User: What chemical problem does a binder face on the A-factor biosynthesis hotdog domain-containing protein from Pantoea? My starting design is a 75-residue minibinder.

Target: MYRKPGEMLLMNKPDTPVVPATGRADFSRSSLPAHLHYLLTPRPGFSAGQHFVPEYPYMLDAALSVTARRGAVSLAPYHADSDKCALVIERQTLVKFDLPPLHDLVLSYIGLNTYFSEVRFYNRAGRIVAFRRLNASKKRHEVFCFAGMKPVSLVIETSQHSSILLDEMVWNQTVGTGAR

Starting binder: MKLTKEEMKELVEAVREGKRDYKEAAEILKAVLKAANPDFTFEEDEDGNFIIFGGGDDDEDALDAAEAYYELYKA

Modelled complex:
């Protein structure tokens, strides 16, 4: 349903939207690899599923892996019969995502509690190339563009007074390796 | 403006010790970043979030400035 914004080519270009995202992690049950469905089994007394095993990289998408480095990470449905889930990043948690080659990324999240969390991006040499506060909020979409920089990972870190429901990650991959 | 990695570290430490103003140090580091790569864009909102755009993986001076700015933010 994308109208052509470019029907204003002379005023603002490019009018044709960039190819819709080439990658997506929406944490839904239907998109989760079958061998990982056990992560959705609720913990007693919670709607949230099993905690990710610390330091184990879960391949939630062929190009994206998620590692709980400290604290607690799980999947939870938004409501009892929902296919849609969020990645629950509890308080005092550090979660790492290993990224495909991408040139942009949209993070969609809900910030819980009263304090902010943080996202940091690293290149292959382990150098920080971007960071942003993830504020306590209703659902937000944060856009990152990496013209020239090539992040290979990001971490999300919560404080003792913050937690995150990560709703979705959407990205466009770097087009080929290029001839350059 | 160009600062060495050690000079940037000293600037951040001075802010941590209360010997330098945070906003002054932030402007210095942003100037260092811009000088290292004039094509860098630096986006900062009212909550202190920042994103650095442009540059490449081998832009050591810009990366040193970005890391110092991150350390200042945490100070």
């Amino acid at each position: 349903m994308y109208r052509k914004p470019g029907e204003m080519l002379l005023m603002n270009k490019p009018d044709t939207p960039v190819v819709p995202a080439t990658g997506r992690a929406d944490f839904s049950r239907s998109s989760l690899p079958a061998h990982l469905h056990y992560l959705l089994t609720p913990r007693p007394g919670f709607s949230a599923g099993q905690h990710f095993v610390p330091e184990y990289p879960y391949m939630l998408d062929a190009a994206l892996s998620v590692t709980a480095r400290r604290g607690a990470v799980s999947l939870a449905p938004y409501h009892a019969d929902s296919d849609k889930c969020a990645l629950v990043i509890e308080r005092q948690t550090l979660v790492k995502f290993d990224l495909p080659p991408l040139h942009d990324l949209v993070l969609s999240y809900i910030g819980l509690n009263t304090y902010f969390s943080e996202v940091r991006f690293y290149n292959r040499a382990g150098r920080i190339v971007a960071f942003r506060r993830l504020n306590a909020s209703k659902k937000r979409h944060e856009v990152f563009c990496f013209a020239g920089m090539k992040p290979v990972s990001l971490v999300i870190e919560t404080s003792q007074h913050s937690s995150i429901l990560l709703d979705e990650m959407v990205w466009n991959q770097t087009v080929g390796t290029g001839a350059r | 403006m160009k600062l060495t990695k050690e000079e940037m570290k000293e600037l951040v430490e001075a802010v941590r010790e209360g010997k330098r103003d945070y906003k002054e140090a932030a402007e210095i580091l942003k100037a260092v970043l811009k000088a290292a790569n004039p094509d860098f864009t630096f986006e900062e909102d009212e909550d202190g979030n920042f994103i650095i755009f442009g540059g490449g993986d081998d832009d050591e001076d810009a990366l040193d400035a970005a890391e110092a700015y991150y350390e200042l933010y945490k100070a």

Advisor: The site mixes greasy and charged groups, so a binder must cover hydrophobic side chains while giving nearby charges polar partners. The starting binder lays its second strand along target F131, R132 and F144, and its third helix against R127, I128 and E118. All structures and outcomes here are computed predictions, not measurements.

User: If the starting design acquires D47I/N49Q/D57T, which way would binding move?

Advisor: Sharply downward, the prediction says. Binder D47 and N49 originally hydrogen-bond to target R133, and D57 to the backbone of K150. The variant has no reliable modelled placement, so its contacts are unknown. Disturbing polar anchors at both ends of the strand may be responsible.

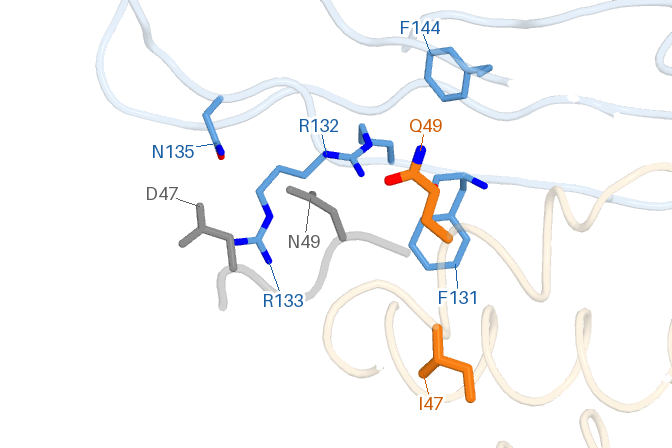
N49Q and D47I overlaid on the earlier pose near target R132, R133 and N135, with old side chains gray, new ones orange and target residues blue. Here and below, any dashes link polar atoms that lie close in one sampled model; a bond that most other predictions lack is treated as absent in the text.

User: Would G54L/G56S/A66M be a stronger or weaker candidate?

Advisor: Stronger, by prediction, and it becomes the parent sequence. Binder position 54, just past the second strand, switches its backbone hydrogen bond from target A147 to V129. In the third helix, A66 only grazes target I128, whereas methionine reaches both I128 and F131. S56 stays peripheral, like the glycine. Better hydrophobic coverage is a plausible cause, though the substitutions share the credit.

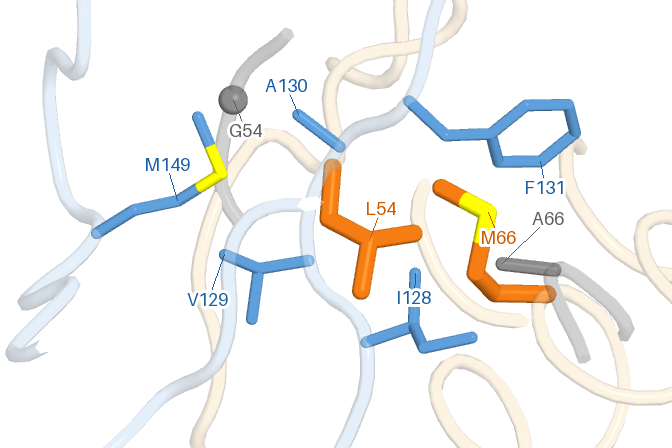
G54L and A66M near target I128, V129 and F131, with the old binder overlaid on the new pose.

User: What's the binding outcome of F50M?

Advisor: No meaningful shift is predicted, so the parent sequence stays. Binder F50, in the second strand, rests against target F131, while methionine only brushes F131 and R132. That aromatic contact seems dispensable, perhaps because other binder residues also cover F131.

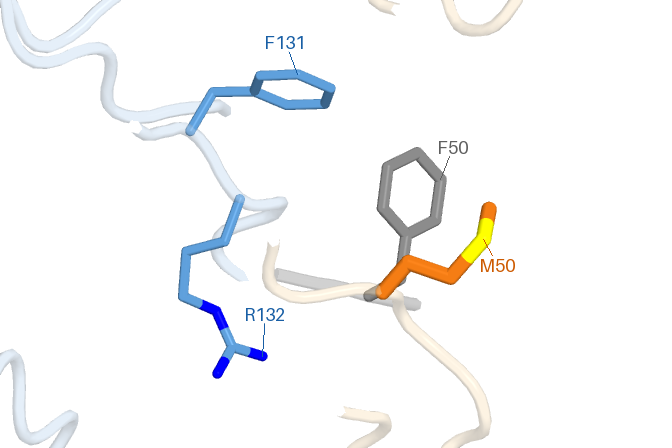
F50M beside target F131 and R132.

User: Is L54M/Y73Q/K74E worth synthesizing for tighter binding?

Advisor: No, it is predicted to bind worse. Binder M54 contacts target M149 instead of hydrogen-bonding to V129. At the end of the third helix, Q73 keeps F131 but loses R133, and E74 replaces a salt bridge to target E118 with like charges side by side. Any of these could contribute.

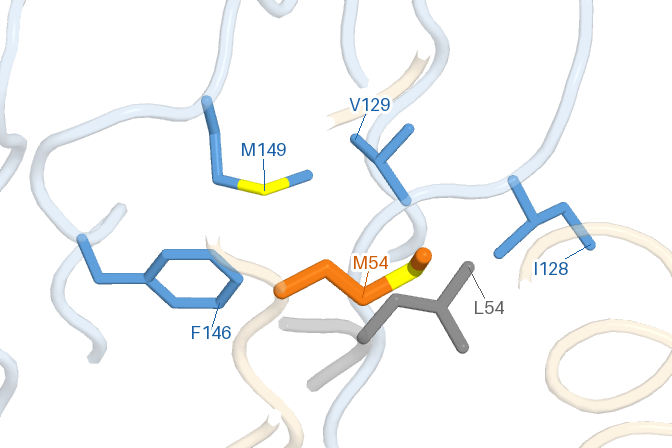
L54M near target V129 and M149.

User: I'm thinking about M66A/Y73R. Worth it?

Advisor: Probably not; binding is predicted to fall. Alanine at binder position 66 gives up target I128 and F131. R73 puts a positive charge beside target R133, where tyrosine lay against both that arginine and F131. Lost packing and repulsion are both reasonable suspects.

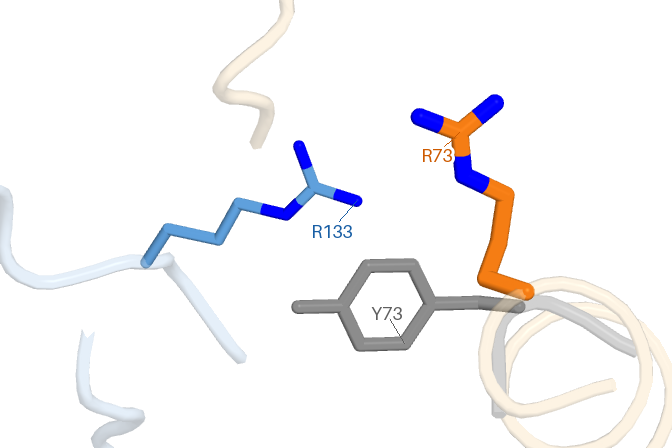
Y73R beside target R133, with the old binder overlaid on the new pose.

User: Suppose the parent sequence acquires L63F/Y70F/Y73R. Where does binding go?

Advisor: Far downward, most likely, with no dependable complex predicted. In the parent sequence, binder L63 leans on target R127, and Y70 hydrogen-bonds to E118 and R120 while covering I128 and F131. Phenylalanine lacks the hydroxyl for those bonds. That may matter, but extra bulk at 63 and the charge at 73 come with it.

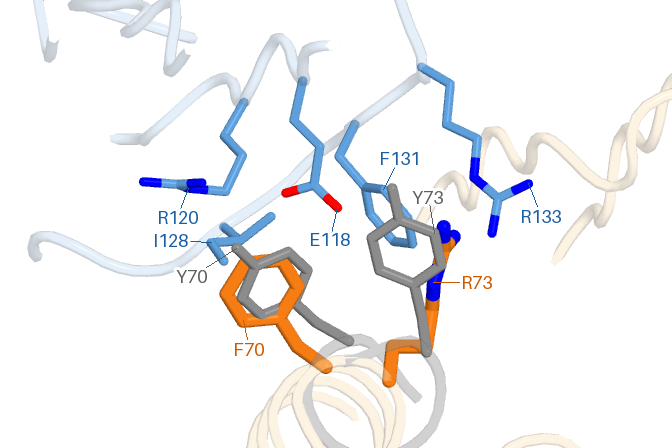
Y70F and Y73R near target E118, R120, F131 and R133.

User: Is D45N/D57R/Y73H a stronger or weaker candidate?

Advisor: Weaker, the prediction suggests, and the binder shifts position. Neutralizing binder D45, in the first strand, removes its salt bridge with target R132. R57 loses the loop's hydrogen bond to the K150 backbone and only skims M149. H73 still contacts F131 and R133, so the lost polar links look the likelier cause.

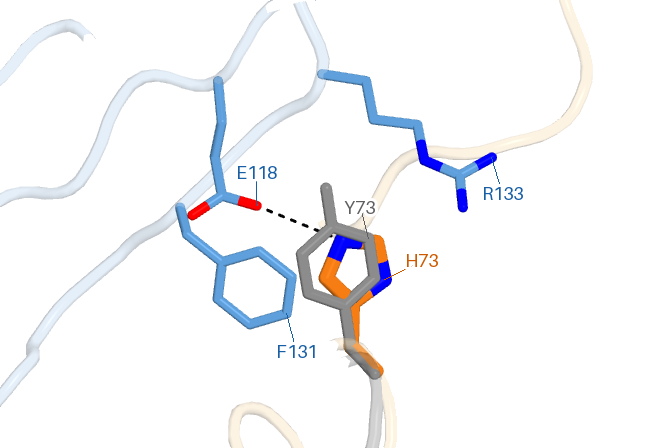
Y73H near target E118, F131 and R133, with the old binder overlaid on the new pose.

User: What does N37D/I51L do to binding?

Advisor: It brings a predicted improvement, and both substitutions join the parent sequence. Binder loop position 37 has no consistent target contact either way. In the second strand, L51 sits against target R132 and F144 just as isoleucine does, and binder D57 gains a backbone hydrogen bond to target N123. Leucine may fit better, but the contacts don't clearly explain the gain.

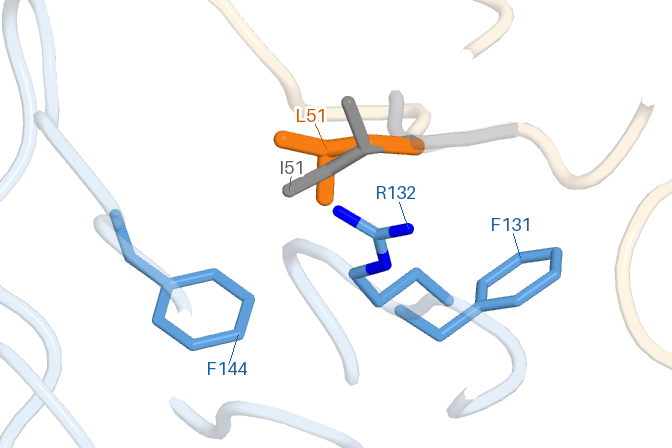
I51L near target F131, R132 and F144.

User: Would L54F be worth making for tighter binding?

Advisor: No, weaker binding is expected from this single substitution. Binder F54 still touches target V129 and also reaches M149, but the backbone hydrogen bond to V129 disappears, as it does with methionine. Leucine's shape seems to let the backbones pair, and added hydrophobic surface apparently doesn't compensate.

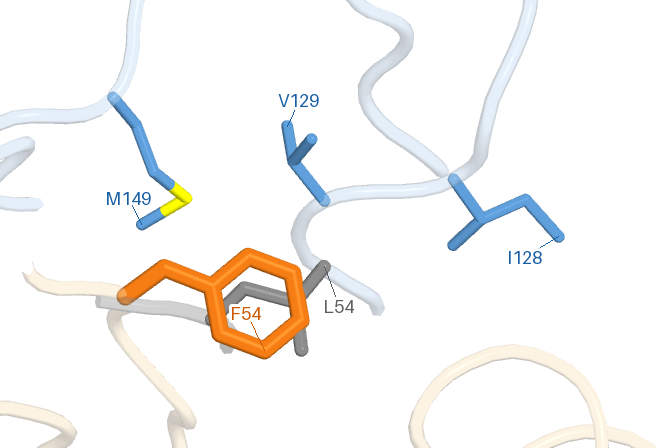
L54F near target I128, V129 and M149.

User: How about D64M/K74Y? Worth it?

Advisor: Probably not, since a drop in binding is predicted. Both substitutions remove salt bridges from the binder's third helix. D64 pairs with target R127, which methionine hardly reaches. K74 pairs with target E118, where tyrosine offers a hydrogen bond and packing instead. These neutral replacements appear to be a poor trade for complementary charges.

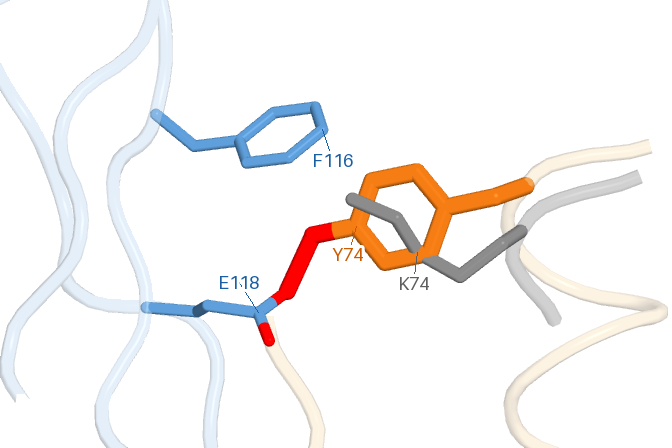
K74Y near target F116 and E118.

User: If the parent sequence takes on Y69M/Y73L, which way does binding move?

Advisor: Probably nowhere; the prediction is flat and the parent sequence stays. Binder M69 loses the tyrosine's contact with target F131. L73 keeps F131 but gives up the packing and hydrogen bond with R133, which binder F50 now contacts. Neither tyrosine seems essential in this combination.

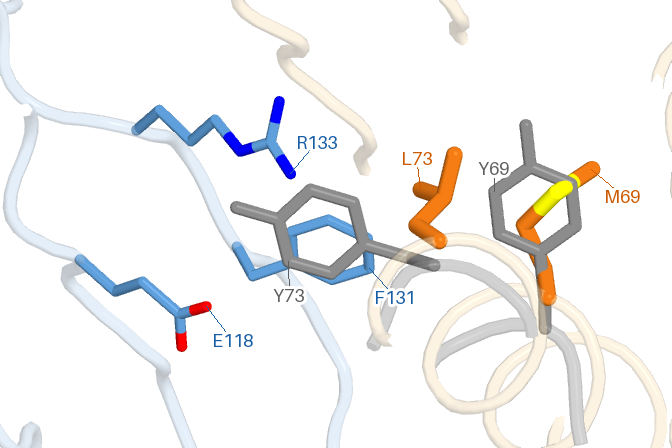
Y73L and Y69M near target E118, F131 and R133.

User: Stronger or weaker with D47N/M66G/Y73H?

Advisor: Weaker in the prediction, with a shifted pose. Binder N47 loses the aspartate's hydrogen bond to target N135, and H73 keeps only a backbone hydrogen bond to R133. G66 leaves I128 and scarcely meets F131. Glycine also tends to destabilize helices. As in the M66A round, shrinking this side chain accompanies a loss, though neither round isolates it.

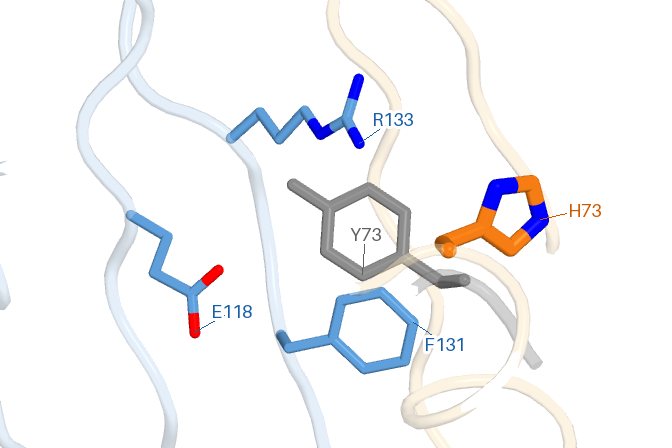
Y73H near target E118, F131 and R133.

User: What's the outcome of D47W/F53M?

Advisor: A large predicted reduction, with no trustworthy placement of the binder. The substitutions replace binder D47, which hydrogen-bonds to target N135, and F53, which lies against A130. A bulky indole may suit that polar loop poorly, in keeping with the D47I round, but methionine's share is unknown.

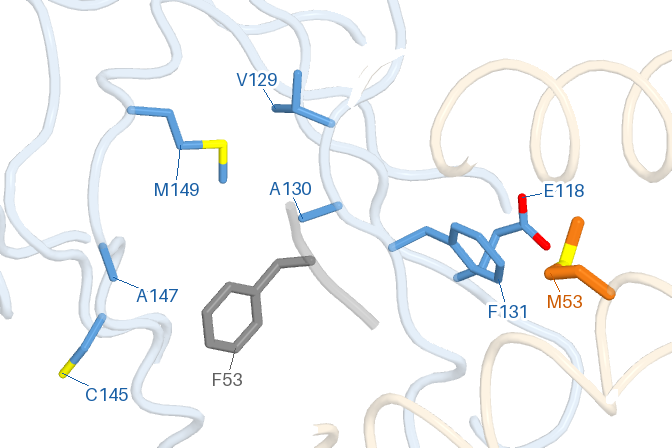
F53M overlaid on the earlier pose near target A130, C145 and A147.

User: Is D39N/L63I/E67D worth synthesizing?

Advisor: No, it is expected to bind less well. Binder loop position 39 stays out of steady contact, and I63 still rests on target R127. D67 keeps the salt bridge to R127 but, being shorter than glutamate, loses I128. The bridge from binder D45 to target R132 also goes. Reduced reach may contribute, as may isoleucine's lower helix propensity.

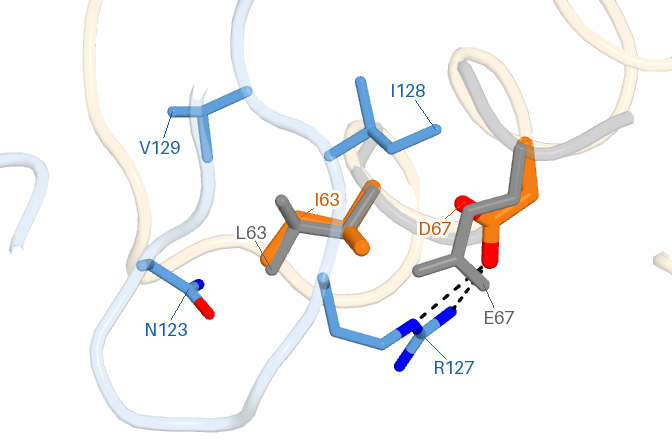
L63I and E67D near target R127 and I128.

User: I'm considering F53I. Worth it?

Advisor: Probably, yes. A gain in binding is predicted, and it enters the parent sequence. In the binder's second strand, isoleucine keeps phenylalanine's contact with target A130 and adds F146. Beta-branched residues favor strands, and this compact shape may nestle better between those target residues.

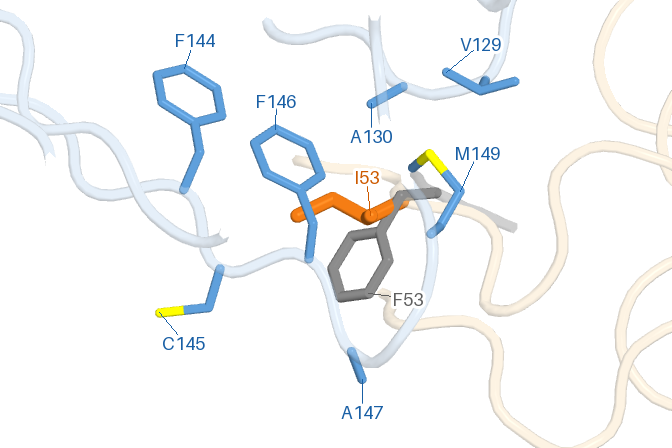
F53I among target A130, F144 and F146.

User: And if the parent sequence acquires L51Q/L63M?

Advisor: Predicted binding stays about level, so neither is kept. Binder Q51 retains contact with target R132 and F144 and adds hydrogen bonds to R132 and the V143 backbone. M63 leans on R127 as leucine does. The new bonds may merely repay the cost of taking an amide out of water.

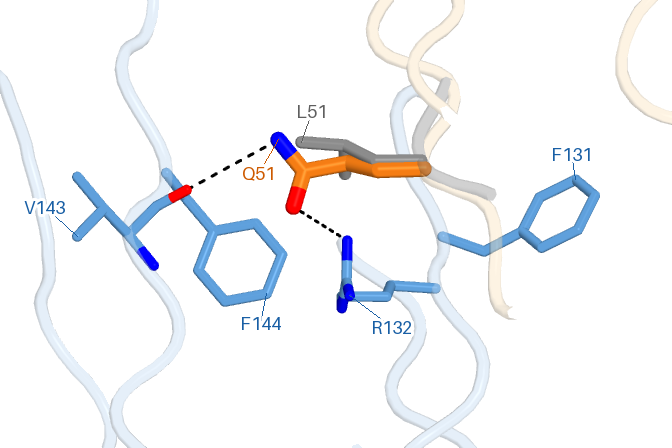
L51Q near target R132, V143 and F144.

User: Which design comes out best overall?

Advisor: The one carrying N37D/I51L/F53I/G54L/G56S/A66M. It is predicted to bind far better than the start, with a confidently modelled interface.

Final binder: MKLTKEEMKELVEAVREGKRDYKEAAEILKAVLKAADPDFTFEEDEDGNFLIILGSDDDEDALDAMEAYYELYKA

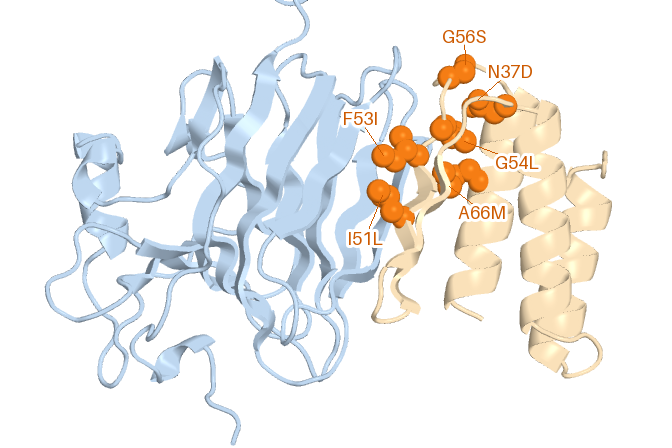
The final complex, with the target pale blue, the binder pale orange and side chains that differ from the start as orange spheres.

User: So what does this target want from a binder?

Advisor: The predictions favor a strand that pairs with the target backbone, through binder I52 to F131 and L54 to V129, and carries medium-sized aliphatic side chains. Isoleucine at 53 fits against target A130 and F146, and leucine at 54 does better than phenylalanine. Leucine suits 51, although glutamine appears tolerated. These two clear preferences, at 53 and 54, rest on single substitutions, while most others are inferred from combinations.

On the helix, the favored design has a long hydrophobic residue at 66 covering target I128 and F131, and a tyrosine at 70 bonding to E118 and R120. Complementary charges surround this core: binder E60, D64 and E67 face target R127, D45 faces R132 and K139, and K74 faces E118. Positions 50, 69 and 73 seem able to accept certain nonaromatic hydrophobic residues.

The predictions argue against shrinking 66, removing or reversing those charges, placing arginine at 73 beside target R133, and swapping the loop aspartates at 47 and 57 for bulky or hydrophobic side chains.